Pairing a minibinder with an exposed strand

An exposed β-strand poses a chemical problem: its backbone needs hydrogen-bond partners, while its side chains may want oily or charged neighbors. Our target, an AA1-like domain-containing protein from Sordariales, offers such a strand beside a short helix. We have no binding measurements; every structure and outcome here is a model's prediction.

The target: MLKNLLILLTLPLATLSHPGGHHPNDPGHHPKPPAPRPTCPPCPPCPPANTCLTTSVTNPAWSLALSYRAFWYFTTPAHQNSWGSVTLNLTNSAIPSATVGCQADSNRLTEFFYGDQLYPCSVSDAAKAAGVGDTGFRFWGYAGGRRVEVNQTWGCGGVGVKFNAVGGVGLEGMKCTDVSWTNPNWTMGSGEFYSTRDVKCEPVSLTVKPAEERILL

The starting 88-residue binder: RKLILEFTIPPGSTAPLPLELEDEDDGSLRILIEGTISRDDDGKIHIDLRVTIEDPDGTTVVDVDTDDDSPSVSQSPDDNTVDIRFDL

Co-folded model of the target and the binder:
Amino acid sequence: MLKNLLILLTLPLATLSHPGGHHPNDPGHHPKPPAPRPTCPPCPPCPPANTCLTTSVTNPAWSLALSYRAFWYFTTPAHQNSWGSVTLNLTNSAIPSATVGCQADSNRLTEFFYGDQLYPCSVSDAAKAAGVGDTGFRFWGYAGGRRVEVNQTWGCGGVGVKFNAVGGVGLEGMKCTDVSWTNPNWTMGSGEFYSTRDVKCEPVSLTVKPAEERILL
Amino acid sequence: RKLILEFTIPPGSTAPLPLELEDEDDGSLRILIEGTISRDDDGKIHIDLRVTIEDPDGTTVVDVDTDDDSPSVSQSPDDNTVDIRFDL
Repeated sequence: MLKNLLILLTLPLATLSHPGGHHPNDPGHHPKPPAPRPTCPPCPPCPPANTCLTTSVTNPAWSLALSYRAFWYFTTPAHQNSWGSVTLNLTNSAIPSATVGCQADSNRLTEFFYGDQLYPCSVSDAAKAAGVGDTGFRFWGYAGGRRVEVNQTWGCGGVGVKFNAVGGVGLEGMKCTDVSWTNPNWTMGSGEFYSTRDVKCEPVSLTVKPAEERILL
Repeated sequence: RKLILEFTIPPGSTAPLPLELEDEDDGSLRILIEGTISRDDDGKIHIDLRVTIEDPDGTTVVDVDTDDDSPSVSQSPDDNTVDIRFDL
């Protein structure tokens, strides 16, 4: 039974059949073997760490940058419209060359995001070629309890298995402003906003460790 | 953290074992999965596995059989997947 992948440093040490010398004083003999097949006497330094497989198994993590905004506006005292918007970029430690962009909008009142929906991320062709698969996130918009969760599948080049991981983190370090404004000159029919509320959160950068990881066999 | 081995095994199938995964660079990670995992035509799972994980922190060897003693074994809602869990 053959193994799926065996990596051996088994360079053929070929000696020429006649390790010949060049001294003519030995007619019909090869006075010394040719020397110039060194067995790679600098073995190359270990190849640059292609650490996708090892990182995927021993130290997977996402580096993530996230921002959030929520906006309410009233066109009259009785007509409210609102939305929430979350944007993030993420990079898997196993595939540091590929950044994935994610974004979602919601008008579900009053917190817009409840962690009950997995939003797909945009995975570029370059990221797919690097091994990134389906990527998604969940978000909780509650003031004082915001959090994010990532769900991602990926592979490593030349490795016949894929990985899936899920993990989340609280966003306690995300600083937000919450500014309300009412138009002191508003009149019915003016076409102006009656009032607004604008919640803007500064971008945060975080590391997320997966809580659960699967090797897909 | 939890590490899960997830097999997809349709009815009447046997997973292609042994499977060996090794870091190409210098062998800092090796995972070897040996034995048998299969599903009968009627959907019953049969497990007799040995999983060896070698990493810089050490070597873990786990034997898994149909009785699900340890590590935890479960099927996903899809019926064709079998999860074998290694708790931290």

The binder's first strand pairs with target residues Ala211 to Leu217, and a loop meets the target helix around Thr54. Each trial mutates the best binder so far, called the baseline.

Trial 1 is L17N+S28Y. Leu17 has no stable contact, and Ser28 hydrogen-bonds to target Thr54. The result is a predicted loss. Asn17 reaches target Ile7, but the binder shifts and both Ser28's and Asp23's bonds to Thr54 disappear, perhaps because tyrosine is too bulky.

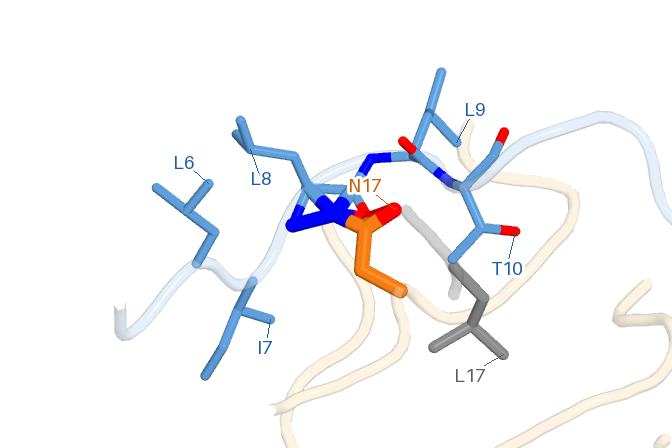
L17N near target Leu6 to Thr10, with the old side chain gray, the new orange and the target blue. The close-ups each come from a single predicted structure, whose polar contacts are dashed; the text goes by what most predictions agree on, which may be fewer bonds.

Trial 2, F7V+P18D, changes Phe7, which rests against target Leu217, and Pro18, which lacks a lasting contact. The pair is predicted to be very harmful. No reliable binding arrangement emerges; lost hydrophobic bulk or lost proline rigidity could be responsible.

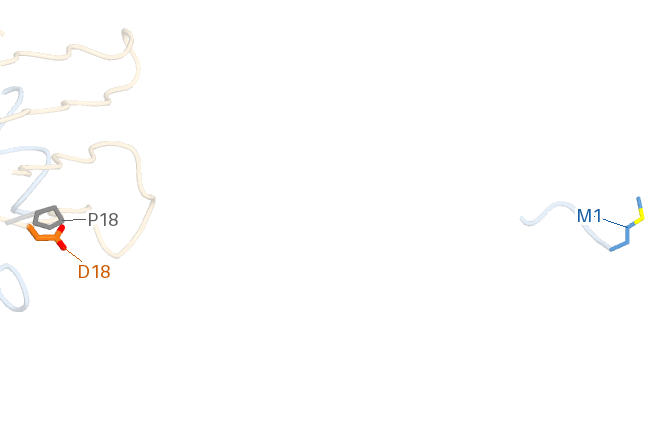
P18D with target Met1.

Trial 3 is I4L+E24D. Ile4 lies against target Glu212 and Arg214, while Glu24 has no regular partner. These mutations are predicted to be harmless, though not helpful. Leu4 keeps the same contacts and backbone bonds, as suits a conservative swap.

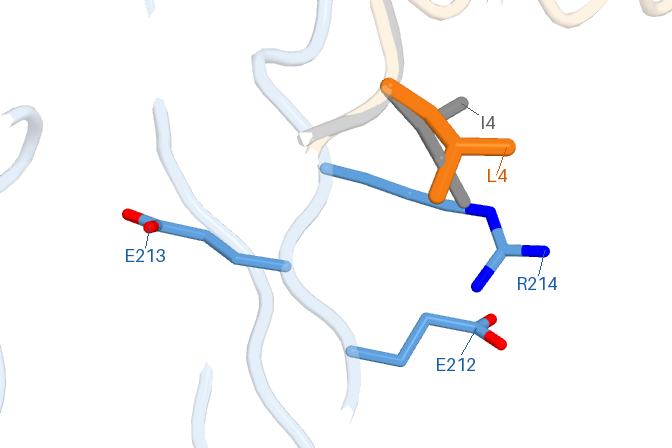
I4L beside target Glu212, Glu213 and Arg214.

Trial 4, I9V+P18Q, alters two residues without persistent target contacts. A large predicted loss follows. The binder moves, and Leu29 leaves target Leu53 and Thr54. Neither new residue engages the target, so the cause may lie in the binder's own fold.

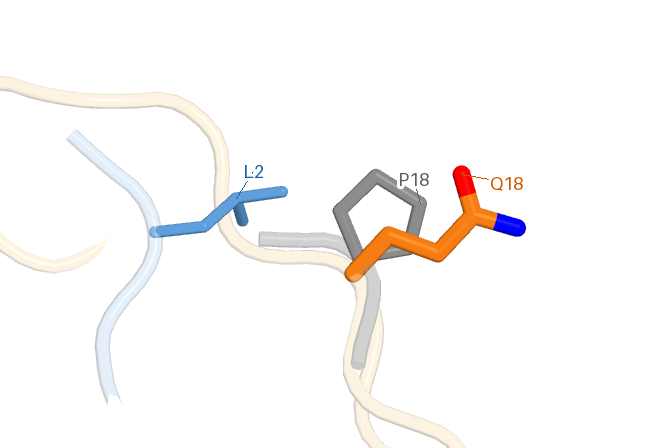
P18Q with target Leu2.

Trial 5 is L3S+E24V. Leu3 nestles against target Glu213 and Ile215; Glu24 is unengaged. The predicted loss is severe, leaving no trustworthy complex. Serine is plausibly too small and polar to cover Ile215.

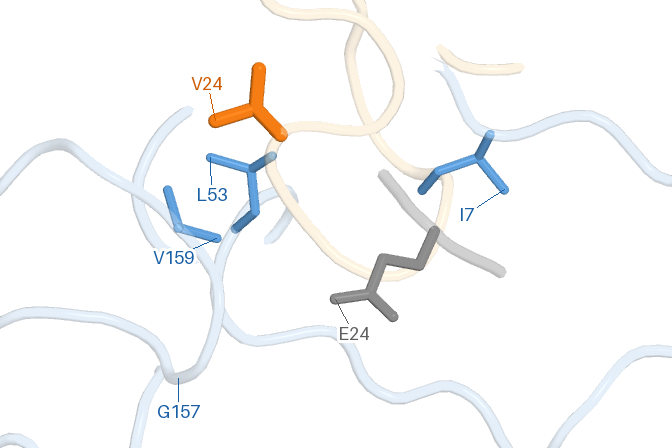
E24V with target Ile7, Leu53, Gly157 and Val159.

Trial 6, L29A+D83S, replaces Leu29, which touches target Leu53, Thr54 and Val57, and Asp83, which forms a salt bridge with target Arg214. This is predicted to be harmful. Ala29 loses the helix and Ser83 only grazes Arg214, so either shortening could explain it.

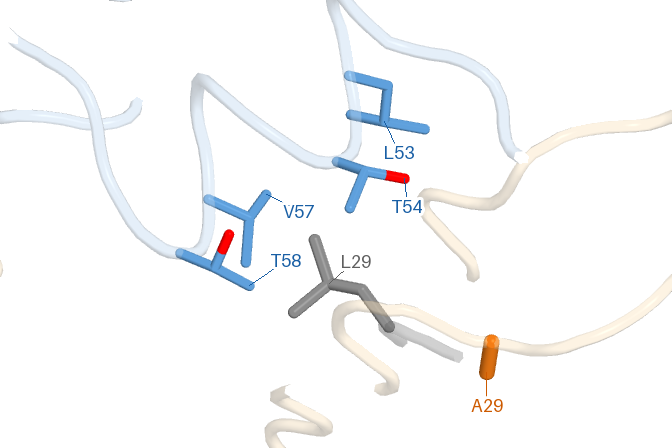
L29A facing target Leu53, Thr54, Val57 and Thr58.

Trial 7 is K2E+L19M. Lys2 makes backbone bonds with target Ala211 and Glu213, and Leu19 touches target Leu217. The pair brings a predicted gain and becomes the baseline. Met19 retains Leu217, while Glu2 hardly meets Glu213, so local contacts explain little. Farther away, binder Asp23 gains bonds to the backbone of target Leu53 and Thr54, which may help.

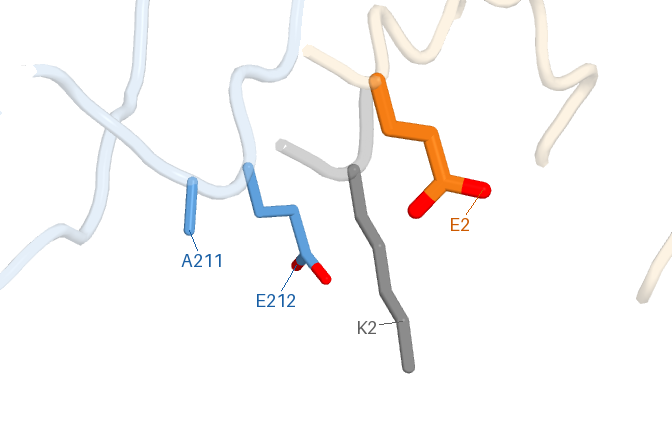
K2E beside target Ala211 and Glu212.

Trial 8, L3M+I4D, changes the residues covering target Glu213 and Ile215, and Glu212 and Arg214, respectively. It is predicted to be harmless but no improvement, so the baseline stays. Met3 touches Ile215 and target Val57. Asp4 gains a salt bridge with Arg214 but loses a backbone bond to Glu213, possibly an even trade.

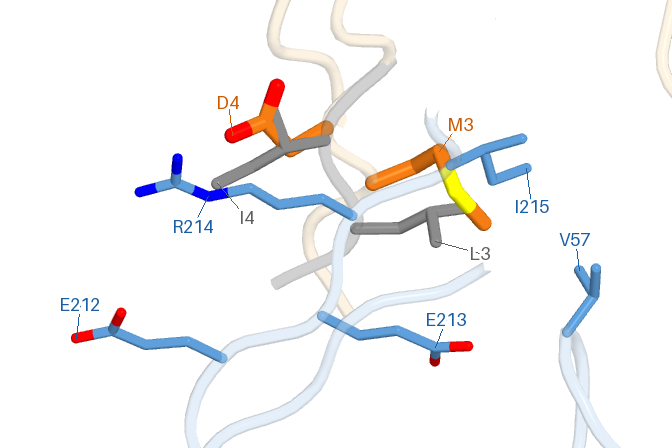
L3M+I4D with target Val57 and Glu212 to Ile215.

Trial 9 is L5P+D23N. Leu5 sits against target Ile215 and Leu217, and Asp23 bonds to target Leu53 and Thr54. The outcome is a heavy predicted loss, with no dependable placement. Proline lacks a backbone NH and probably distorts the pairing strand, though Asp23's charge is also gone.

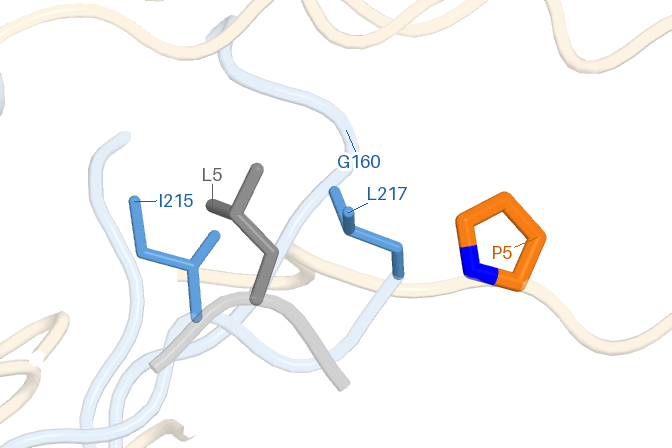
L5P with target Gly160, Ile215 and Leu217.

Trial 10, L3H+D23W, replaces Leu3's contact with target Ile215 and Asp23's bonds to the helix. It is predicted to be strongly harmful. His3 leaves Ile215, and Trp23 leans on target Asn50, Leu53 and Val159 as the binder shifts. Added bulk apparently cannot make up for what is lost.

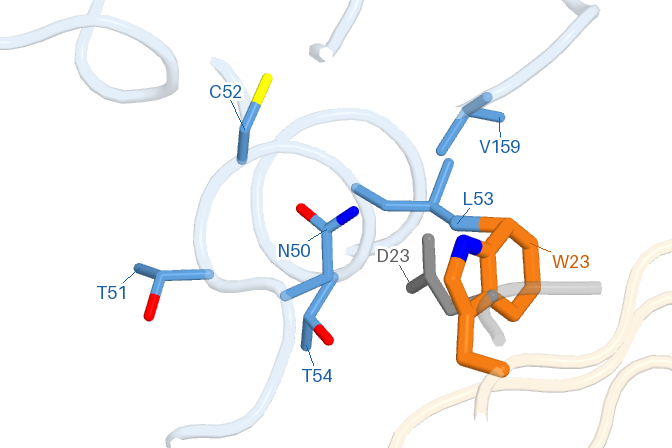
D23W with target Asn50 to Thr54 and Val159.

Trial 11 is L29F+I31V. Both original residues touch target Val57, and Leu29 also meets Leu53 and Thr54. We get a predicted loss. Val31 keeps Val57, but Phe29 touches only Thr54 and Thr58, suggesting that the ring fits the helix less well.

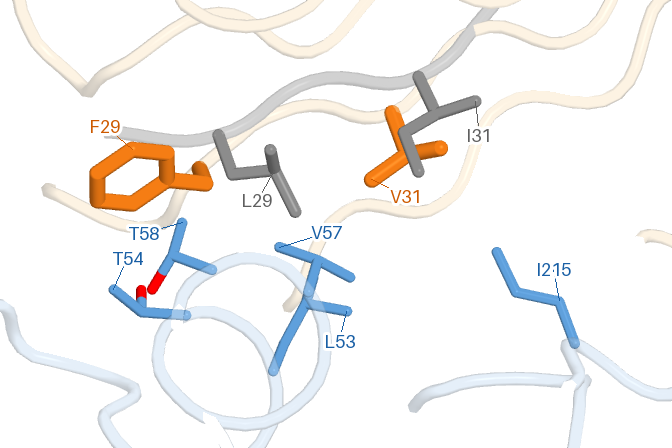
L29F+I31V with target Leu53, Thr54, Val57, Thr58 and Ile215.

Trial 12 is R1A+I4L. Arg1 forms a salt bridge with target Glu213 and contacts target Val57 and Pro60; Ile4 covers target Glu212 and Arg214. The combination is predicted to be harmful. Ala1 loses those partners, and binder Leu3 slips off the strand. Since Leu4 was tolerated earlier, R1A is the likelier cause.

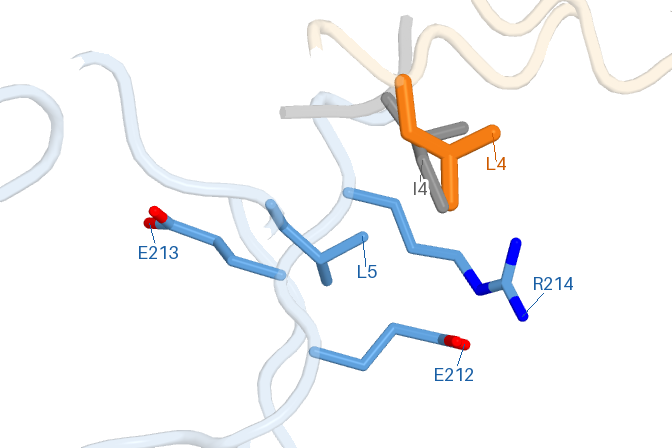
I4L with target Leu5 and Glu212 to Arg214.

Trial 13, I4T+R30Q, changes Ile4, against target Glu212 and Arg214, and Arg30, which has no settled contact. A predicted loss results. Thr4 keeps its backbone bonds, but the binder shifts and Asp23 loses its bonds to the helix. Thr4 also leaves Glu212, but so did the tolerated Asp4, leaving the cause unclear.

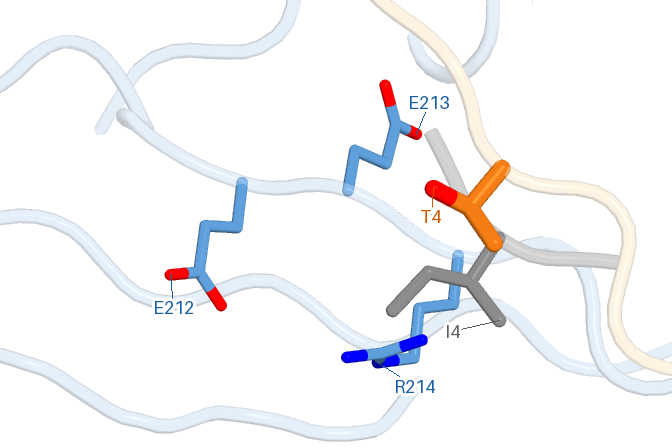
I4T beside target Glu212, Glu213 and Arg214.

Trial 14 is F7I+D83Y. Phe7 covers target Leu217, and Asp83 pairs with target Arg214. The predicted loss is large. Ile7 still reaches Leu217, whereas Tyr83 merely brushes Arg214. The missing salt bridge may matter, as may the missing phenylalanine ring.

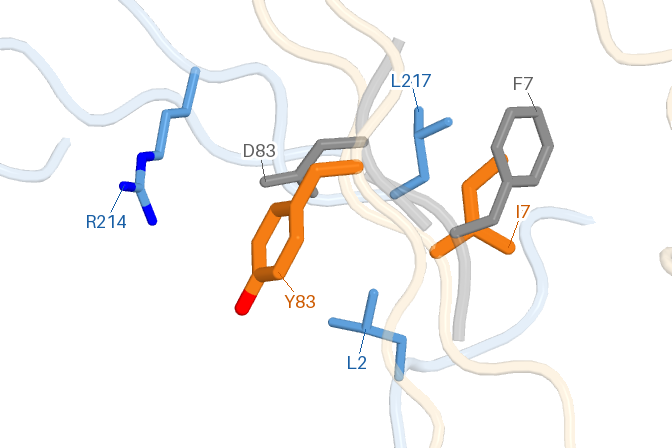
F7I+D83Y with target Leu2, Arg214 and Leu217.

Trial 15, E6L+F7I, changes Phe7 at target Leu217 together with Glu6, which touches target Leu216 and forms a salt bridge with Arg214. This is predicted to be very harmful, and no convincing complex forms. Leucine cannot balance arginine's charge, though Phe7's replacement is again a suspect.

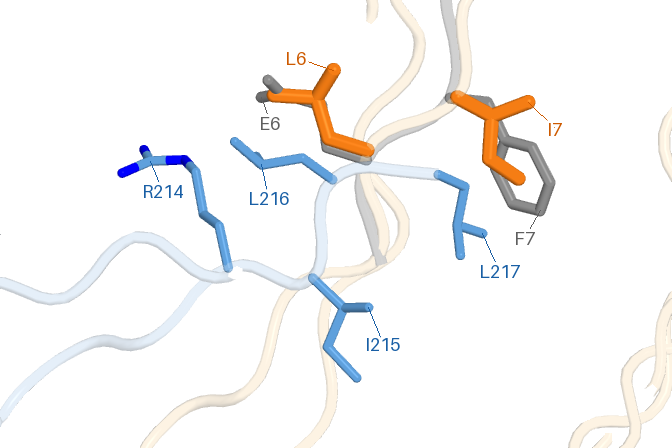
E6L+F7I along target Arg214 to Leu217.

Trial 16 is D23P+D26L. Both aspartates touch target Thr51 and hydrogen-bond to Thr54. They give way at a steep predicted loss. Pro23 meets target Asn50, Leu53 and Val159, and Leu26 skims target Pro47. Neither side chain can hydrogen-bond, which probably loosens the loop from the helix.

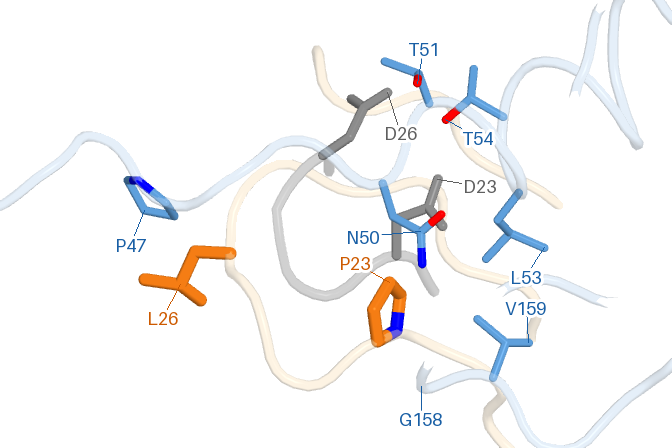
D23P+D26L with target Pro47, Asn50, Thr51, Leu53, Thr54 and Val159.

Trial 17 is E22G+L29R. Glu22 only grazes target Leu53 and Val159, while Leu29 lies against target Leu53, Thr54 and Val57. The pair is predicted to be helpful and is carried forward. Gly22 makes little contact, but Arg29 lies along Val57 and Thr58, and its backbone bonds to Thr58. The binder shifts, with Glu2 and Thr8 adding backbone bonds to target Ala211 and Leu217. Glycine's flexibility and arginine's reach may both allow this longer strand pairing.

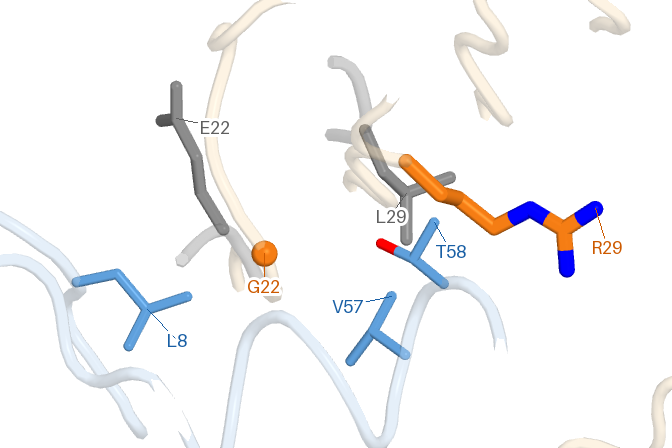
E22G+L29R with target Leu8, Val57 and Thr58.

Trial 18, R1M+P18N, replaces Arg1, salt-bridged to target Glu213, and the unengaged Pro18. It is a predicted loss. Met1 touches target Pro210, Ala211 and Glu213 but offers no charge, and binder Thr8 loses its bond to Leu217. Either the lost bridge or the lost proline could account for this.

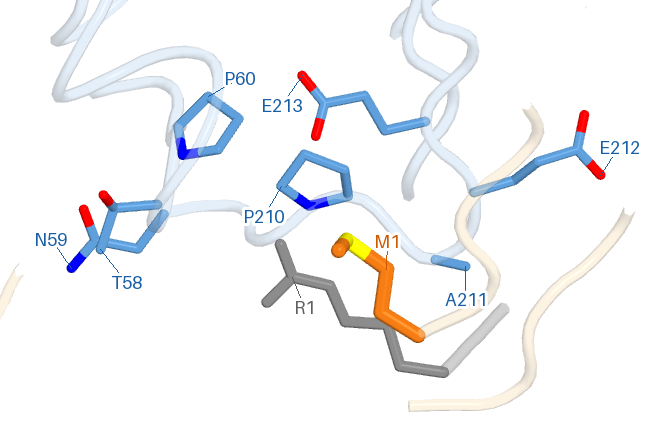
R1M with target Thr58 to Pro60 and Pro210 to Glu213.

The best design is therefore that of trial 17, carrying K2E+L19M+E22G+L29R. It shows a large predicted gain over the start, with a confidently modelled interface.

Its sequence: RELILEFTIPPGSTAPLPMELGDEDDGSRRILIEGTISRDDDGKIHIDLRVTIEDPDGTTVVDVDTDDDSPSVSQSPDDNTVDIRFDL

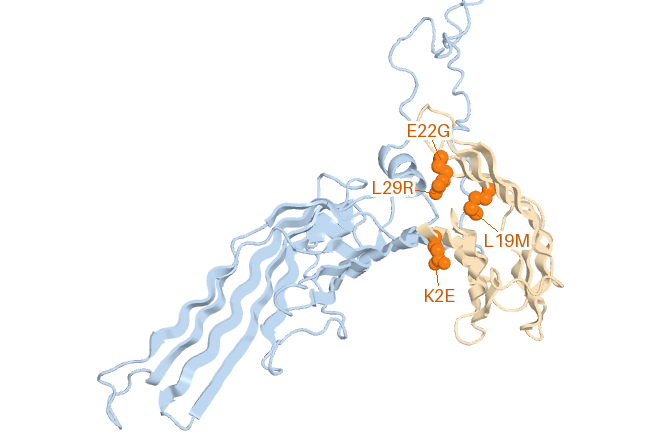
The final complex, with the target pale blue, the binder pale orange and the mutated side chains as orange spheres.

What does this target want? The predictions favor an unbroken binder strand paired from target Ala211 to Leu217. Hydrophobic side chains should cover target Ile215 and Leu217, as binder Leu3, Leu5, Phe7, Met19 and Leu21 do. Opposite charges suit the rest: Arg1 for target Glu213, and Glu6 and Asp83 for target Arg214. Position 4 is more permissive, accepting leucine or aspartate. At the helix, the predictions favor Asp23 bonding to target Thr54, with Arg29 and Ile31 against target Val57.

They disfavor proline in the pairing strand, polar residues at position 3, smaller residues at 7, and removal of the salt bridges or the loop's hydrogen bonds. Every replacement of Pro18 also accompanies a predicted loss, although it has no stable target contact. Because all mutations come in pairs, these preferences for single positions remain inferences.